# Antibody Fv variants against ferrous iron transport protein A

The starting design is an antibody Fv modelled on ferrous iron transport protein A from Ruminococcus. Its heavy chain lies along the target's N-terminal loop and neighbouring strands, while its light chain covers a second loop and the adjoining helix.

Target: MPSEKPVRPLHTLAYGETAVITSMYLHGAIRQRLQDLGWITGTAVRCLHTAGGGDPTAYAVRGGVVALRKCDAKMILVQ

Starting design: VH: EVQLVESGGGLVKPGGSLRLSCAASGFTFSNSVMHWVRQTPEKRLEWVATIVSGGNLKYFPDSVKGRFTISRDNAKNSLYLQMNSLRAEDTAVYYCARQRYIYRSSTVLSALVWGQGTTVTVSS VL: DIVMTQTPLSLSVTPGQPASISCKSSQRDSKYKENVYPNWYLQKPGQSPQLLIYYTSNRESGVPDRFSGSGSGTDFTLKISRVEAEDVGVYYCMQPDYLPFTFGGGTKVEIK

This is the structural model for those sequences.
């Protein structure tokens, strides 16, 4: 039942929440780095925590952790 | 069966405004990413707008940014395009489109599925 | 923006013969390859575009197996193994991977 959840931007995940990447609209260096770290459609991502200033937020994919600013995270859709 | 039915097209003068509607059925509209795409008289296709399921994030190409806005009413299964400051080059057939996702064991694939279209003519 | 370049602009095909349509995507940044996974659409006369192929090579349900998509990276092809009268219309490739979404200019297929 993969369509039971809304498709939404990555930055809207709550702490501890996991979702599956459905679209990545980033380009250039950041896109390539994320893809090299396994950020591809169909991969699960988990929201870990947000830095003290409310941005960036740490996310886990395949055991690796990446901090993303809201401007980048909103370009990734998850379900 | 999935249906997307656009309405609200018509003739409008340059500088005018028009609001398009799309009635959706046959899928969980409130979970879906939705788009508007247009086809010019020259038969070229152009993406116009995207809205995420919650309505809280919207994307536009530079050609319409600031003049068009996209909205949705999930309770009514309806998608809208508000077009302001219209120009002759906005003349087109406007299509409502659904982002369809196909889940495979190791990936997620996607495609756009289109409605019937509604015609907007911007002319003096 | 990623430009999708379609060739040829038109094809006139004898019934039962093959047809081939090319779609190539541009690269904005030569340092980072911008691979796309196109959709292909057919717009029959008087109709809206309808999906034939998604993610480069996956045939949509109900689409005859004479249609096939192939390619990788930036170079893609739609083939019709034997063109039939019902295949007449304008074919479009589209990349859904980068914003803005972009379309090829279309290829008109006719029966001669």

All structures and binding effects here are computed predictions, not measurements. Numbering is sequential along each chain. Binder residues are marked heavy-chain or light-chain, and unmarked residues belong to the target. Each step builds on the running best, and only predicted improvements carry forward.

## Step 1: heavy-chain Y103F + light-chain Y32R

Heavy-chain Tyr103 hydrogen-bonds to Gln79, and light-chain Tyr32 rests on Gly28, Ala29 and Gln32. The predicted consequence of Y103F + Y32R is weakened binding. The phenylalanine contacts Pro2, Val20, Thr22 and Gln79 but lacks the bonding hydroxyl, while the arginine gives up Gln32. Either loss could be responsible.

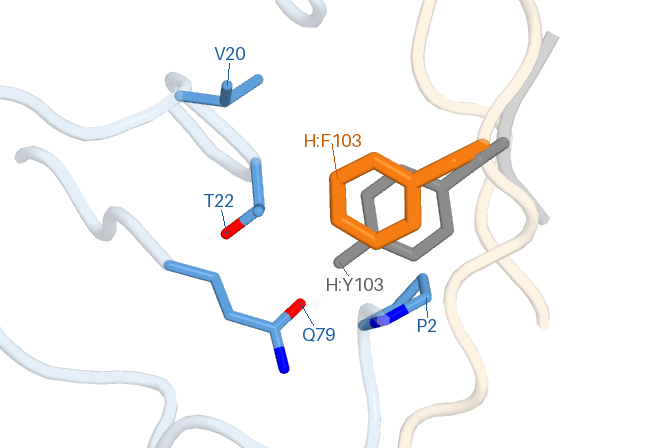
Heavy-chain Y103F near Pro2, Val20, Thr22 and Gln79, with the old side chain gray, the new one orange and target residues blue. Throughout, dashed lines are the polar contacts of just the one model drawn; a bond that most other predictions lack is treated as absent in the text.

## Step 2: heavy-chain L57V + light-chain D97A

Heavy-chain Leu57 touches Pro9 and Lys74; light-chain Asp97 grazes Met24, Tyr25 and Arg31. Computed against the running best, L57V + D97A is positive for binding, and both carry forward. The valine keeps only Pro9, and the alanine stays peripheral. Light-chain Arg28 gains packing and a hydrogen bond with His27, so the benefit may be indirect.

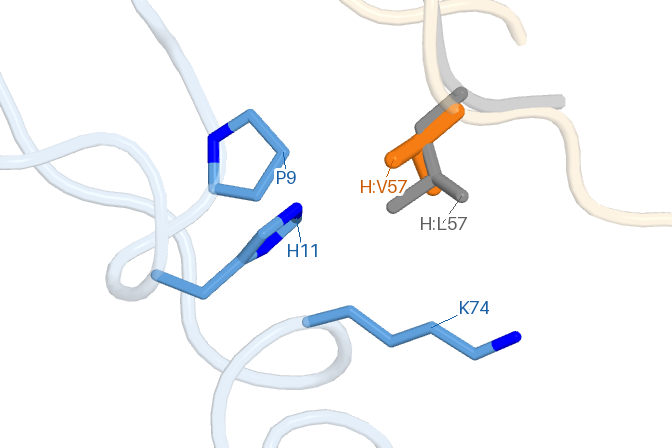
Heavy-chain L57V beside target Pro9, His11 and Lys74.

## Step 3: heavy-chain T28Q + light-chain L99Y

Heavy-chain Thr28 brushes Ser3. Light-chain Leu99 sits against Tyr25, its backbone hydrogen-bonded to His27. The predicted grip of the T28Q + L99Y variant loosens sharply. No reliable pose emerges, but tyrosine may be too bulky for the leucine's place.

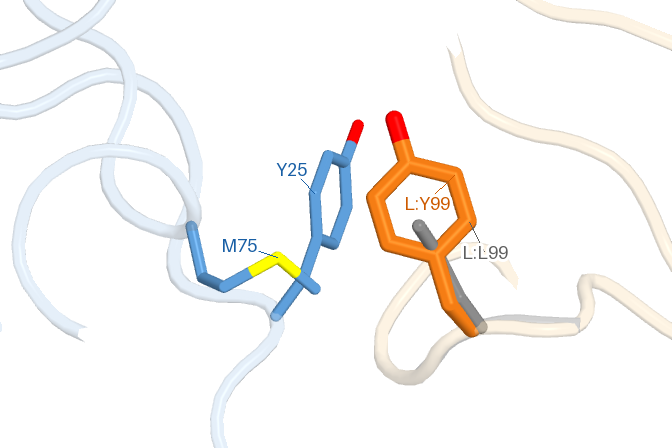
Light-chain L99Y laid onto the earlier pose, with target Tyr25 and Met75.

## Step 4: heavy-chain Y59R + light-chain Y32E

Heavy-chain Tyr59 contacts Tyr25 and Met75 and hydrogen-bonds to the Lys74 backbone; light-chain Tyr32 covers Gly28, Ala29 and Gln32. Model output for Y59R + Y32E: severely impaired binding. The pose is uncertain. Trading two rings for flexible, charged side chains probably costs packing surface.

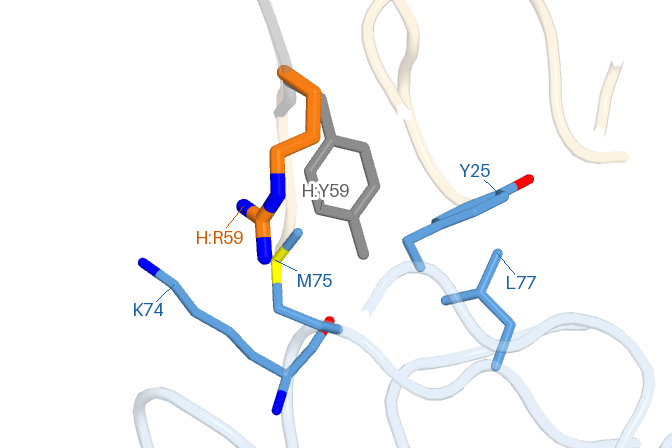
Heavy-chain Y59R laid onto the earlier pose, with target Tyr25, Lys74, Met75 and Leu77.

## Step 5: heavy-chain S30I + N31L

Heavy-chain Ser30 skims Pro6. Heavy-chain Asn31 lies against Lys5 and Pro6 and hydrogen-bonds to the backbones of Ser3 and Val7. Honestly, the S30I + N31L mutant looks like a large setback in predicted binding. The pose shifts, the isoleucine finds no steady partner, and the leucine touches Glu4, Lys5 and Pro6 without hydrogen bonds. This stretch of target backbone probably prefers a polar partner.

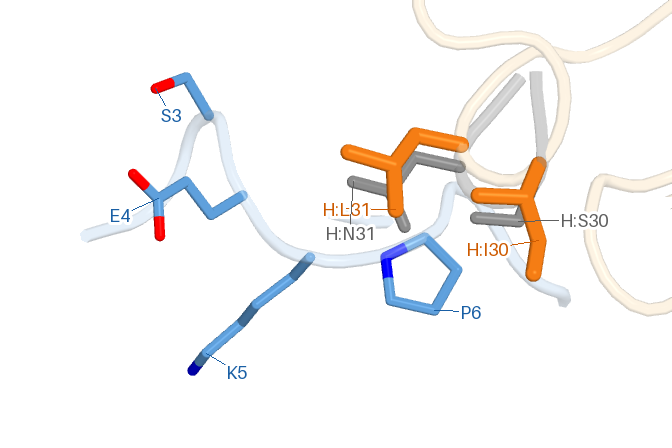
Heavy-chain S30I + N31L beside target Ser3, Glu4, Lys5 and Pro6.

## Step 6: heavy-chain V108N + light-chain R28Q

Heavy-chain Val108 nestles against Thr22, Thr41 and Gly42, its backbone bonded to Thr41; light-chain Arg28 engages His27. The V108N + R28Q variant is dropped, with far worse predicted binding. The asparagine makes no lasting contact, the glutamine hardly reaches His27, and heavy-chain Tyr101 loses hydrogen bonds to Thr22 and Ser23. Valine's compact, nonpolar shape may help seat the CDR-H3 loop.

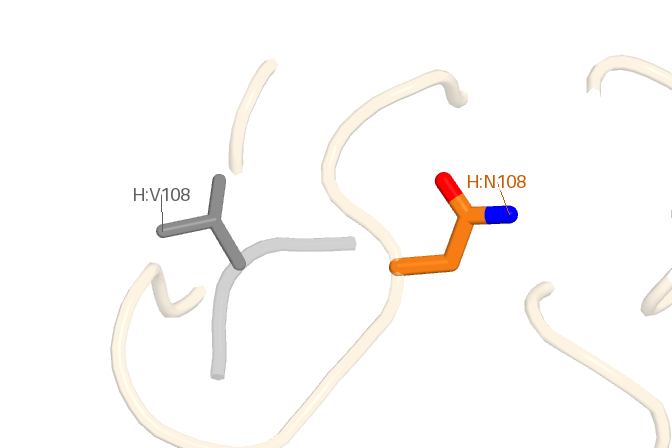
Heavy-chain V108N, with the old binder laid onto the new pose and no target residue close enough to draw.

## Step 7: heavy-chain Y103D + light-chain F101Y

Heavy-chain Tyr103 bonds to Gln79, and light-chain Phe101 leans on Tyr25. The predicted consequence of Y103D + F101Y is greatly weakened binding. The complex cannot be placed with confidence. Aspartate may fall short of Gln79, or the added hydroxyl may fit poorly near Tyr25.

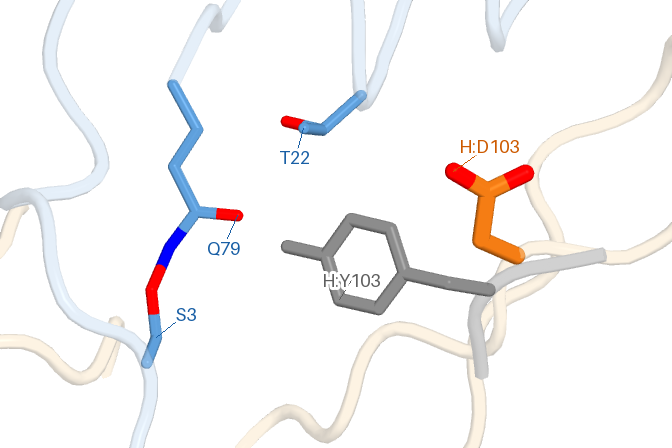
Heavy-chain Y103D laid onto the earlier pose, with target Ser3, Thr22 and Gln79.

## Step 8: heavy-chain N31G + Y59P

Heavy-chain Asn31 holds the N-terminal loop, while heavy-chain Tyr59 bridges Tyr25, Lys74 and Met75. Computed against the running best, N31G + Y59P is strongly negative for binding. No dependable pose results. Both substitutions remove hydrogen-bonding side chains, and proline may also distort the binder's backbone.

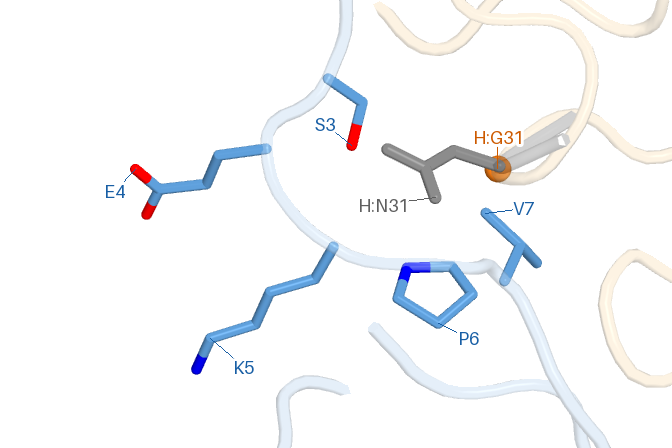
Heavy-chain N31G laid onto the earlier pose, with target Ser3 through Val7.

## Step 9: heavy-chain N56D

Heavy-chain Asn56 lightly touches Pro9, His11 and Thr12. The predicted grip of the N56D variant tightens, making it the running best. The aspartate only grazes Thr12, so contacts do not explain the gain. Its negative charge might suit a target region that includes Arg8 and Lys74.

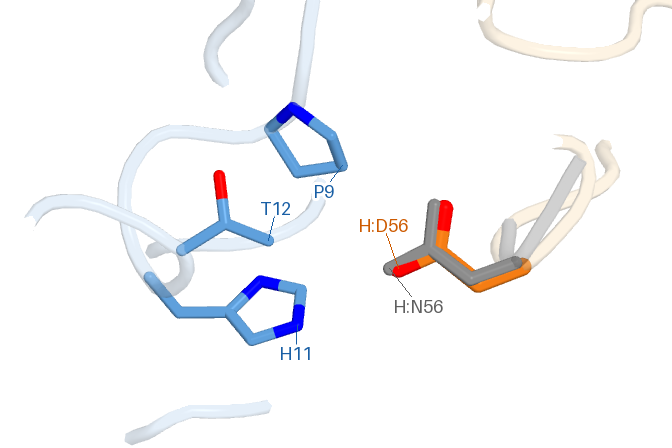
Heavy-chain N56D beside target Pro9, His11 and Thr12.

## Step 10: heavy-chain V52Y + V108F

Heavy-chain Val52 meets Pro9 and Leu77; heavy-chain Val108 meets Thr22 and Gly42 and bonds to Thr41 through its backbone. Model output for V52Y + V108F: heavily impaired binding. The pose is unresolved, but a large ring plausibly overfills one or both valine sites.

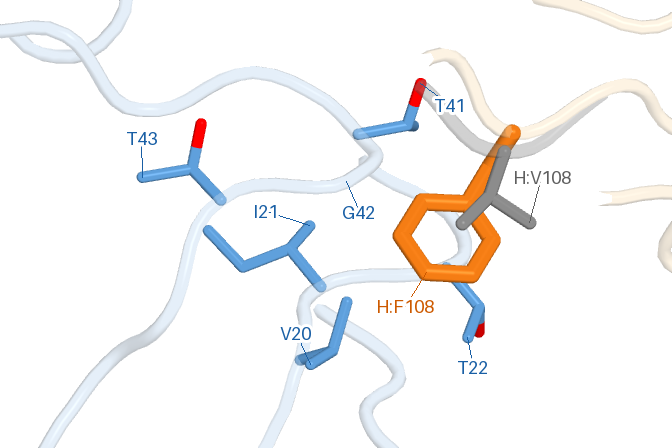
Heavy-chain V108F laid onto the earlier pose, with target Val20 through Thr22 and Thr41 through Thr43.

## Step 11: heavy-chain V108S + light-chain A97K

Heavy-chain Val108 sits by Thr22, Thr41 and Gly42, and the backbone of light-chain Ala97 hydrogen-bonds to Arg31. The V108S + A97K mutant looks like a long stride backward in predicted binding. No trustworthy pose appears. Serine may offer too little nonpolar surface, and lysine may repel Arg31.

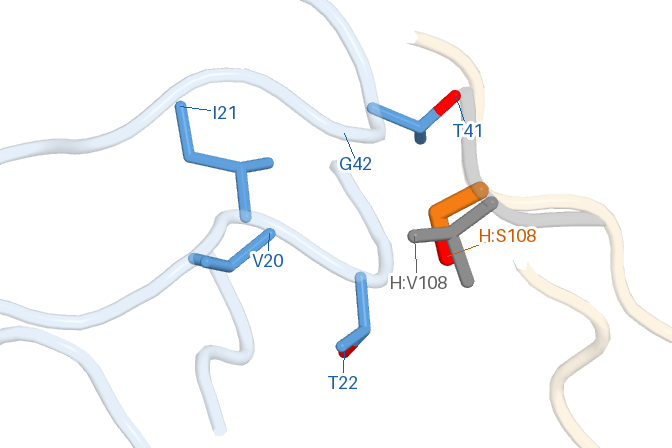
Heavy-chain V108S with target Val20, Ile21, Thr22, Thr41 and Gly42.

## Step 12: heavy-chain Q99H + light-chain A97D

Heavy-chain Gln99 has no stable target contact, while light-chain Ala97 has its backbone bond to Arg31. The Q99H + A97D variant is a keeper, predicted to bind better, and becomes the running best. The histidine brushes Ser23 and Tyr25, and the restored aspartate skims Met24, Tyr25 and Arg31. Heavy-chain Tyr103 gains packing against Val20 and Gln79. That packing, or attraction between aspartate and Arg31, may account for the gain.

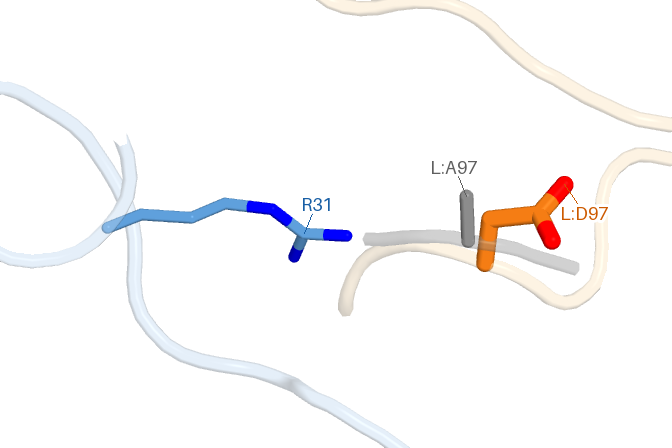
Light-chain A97D beside target Arg31.

## Step 13: heavy-chain N31P + S53R

Heavy-chain Asn31 and Ser53 both touch Pro6 and pair backbone-to-backbone with Val7. Their side chains bond to the backbones of Glu4 and Val7, respectively. The predicted consequence of N31P + S53R is much weaker binding. Both replacements still touch Pro6, but of those hydrogen bonds only the proline's backbone link to Val7 survives, probably leaving the target loop poorly anchored.

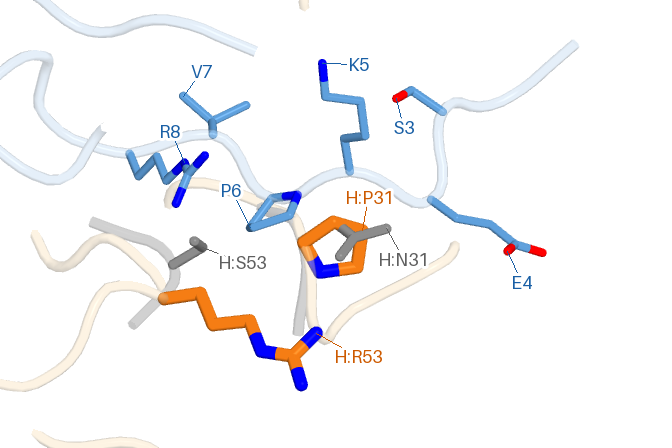
Heavy-chain N31P + S53R along target Ser3 through Arg8.

## Step 14: heavy-chain L112G

Heavy-chain Leu112 makes no persistent target contact. Computed against the running best, L112G is sharply negative for binding. The glycine makes none either, yet heavy-chain Tyr101 loses Val7 and its bond to Ser23, and heavy-chain Tyr103 loses Val20. The leucine likely supports the shape of CDR-H3 in a way flexible glycine cannot.

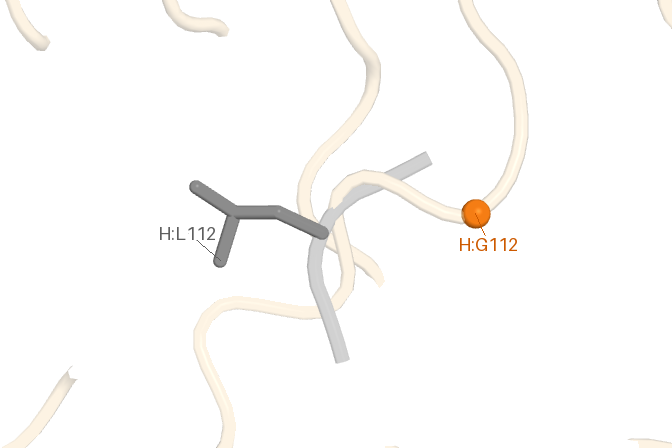
Heavy-chain L112G, with the old binder laid onto the new pose and no target residue within drawing range.

## Step 15: heavy-chain V57L + L109Y

Heavy-chain Val57 rests on Pro9; heavy-chain Leu109 has no steady target partner. The predicted grip of the V57L + L109Y variant neither tightens nor loosens appreciably, so the running best stands. The leucine regains Lys74, and the tyrosine stays off the target. Packing lost at heavy-chain Tyr103 and Val108 may offset the extra contact.

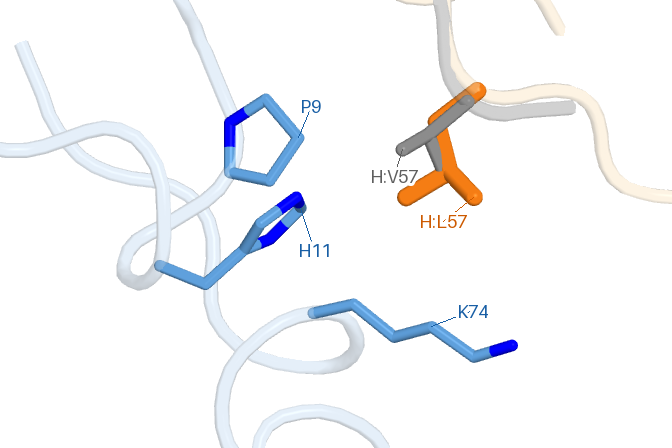
Heavy-chain V57L beside target Pro9, His11 and Lys74.

## Step 16: heavy-chain S105R + light-chain P96L

Heavy-chain Ser105 lacks a lasting target contact, and light-chain Pro96 just reaches Tyr25. Model output for S105R + P96L: essentially unaltered binding, so neither is kept. Both replacements remain peripheral, which probably explains the tolerance despite some lost packing at heavy-chain Tyr103 and Val108.

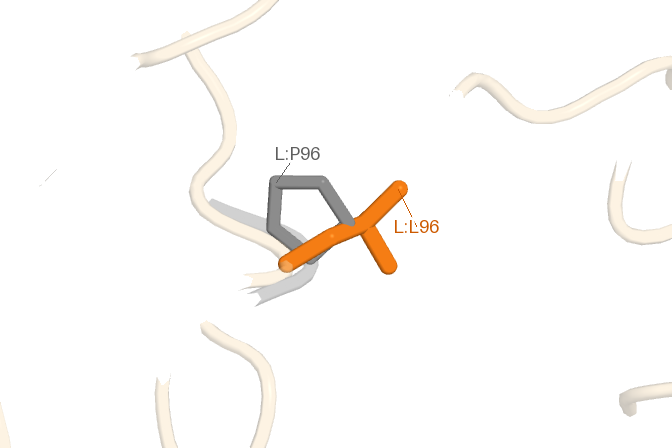
Light-chain P96L, with no target residue close enough to draw.

## Step 17: light-chain V36T + F101P

Light-chain Val36 has no consistent target contact; light-chain Phe101 presses against Tyr25. The V36T + F101P mutant looks like a major loss in predicted binding. Neither new residue holds the target, and although contacts form elsewhere, heavy-chain Thr107 loses its hydrogen bonds to Thr41. Removing the aromatic ring may change how the whole Fv sits.

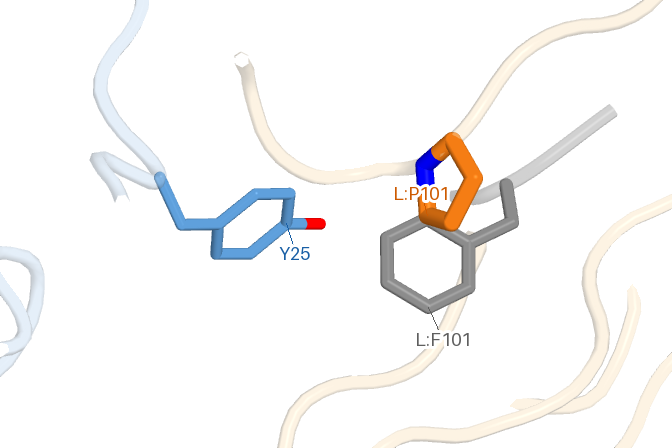
Light-chain F101P with target Tyr25.

## The overall best design

The step 12 design is the overall best, with a confidently modelled interface and far better predicted binding than the start. It carries heavy-chain N56D + L57V + Q99H, with light-chain Asp97 restored.

Final design: VH: EVQLVESGGGLVKPGGSLRLSCAASGFTFSNSVMHWVRQTPEKRLEWVATIVSGGDVKYFPDSVKGRFTISRDNAKNSLYLQMNSLRAEDTAVYYCARHRYIYRSSTVLSALVWGQGTTVTVSS VL: DIVMTQTPLSLSVTPGQPASISCKSSQRDSKYKENVYPNWYLQKPGQSPQLLIYYTSNRESGVPDRFSGSGSGTDFTLKISRVEAEDVGVYYCMQPDYLPFTFGGGTKVEIK

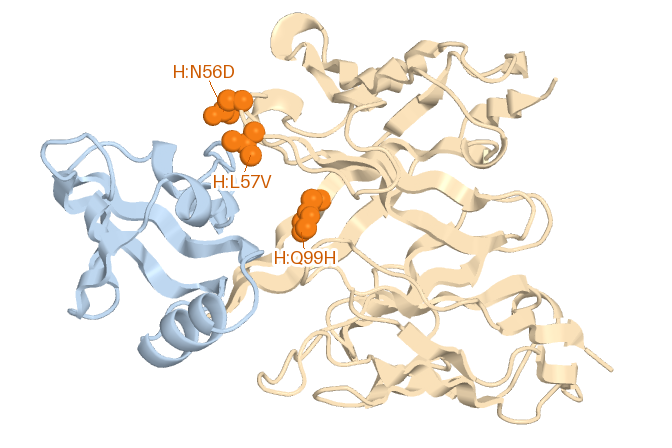
The final complex, with the target pale blue, the binder pale orange and side chains that differ from the start as orange spheres.

## What this target wants

Along the target's N-terminal loop, the predictions favor small polar side chains that bond to backbone, heavy-chain Asn31 and Ser53, beside compact heavy-chain Val33 and Val52. On the strands, they favor heavy-chain Tyr101, Tyr103 and Thr107 for hydrogen bonds and heavy-chain Val108 for close packing, with heavy-chain Leu112 apparently bracing that loop.

Around Tyr25, they favor aromatic or nonpolar surfaces from heavy-chain Tyr59 and light-chain Leu99 and Phe101. Light-chain Arg28, Tyr32 and Tyr98 cover His27 and the following helix. At the rim, aspartate is favored at heavy-chain position 56 and possibly light-chain position 97, histidine may help at heavy-chain position 99, and heavy-chain position 57 appears to accept valine or leucine.

Most substitutions come in pairs, so individual blame is tentative. Overall, the predictions favor avoiding bulky or polar replacements for heavy-chain Val108, charges in place of contacting tyrosines, and proline or glycine at positions that hold the target or support CDR-H3.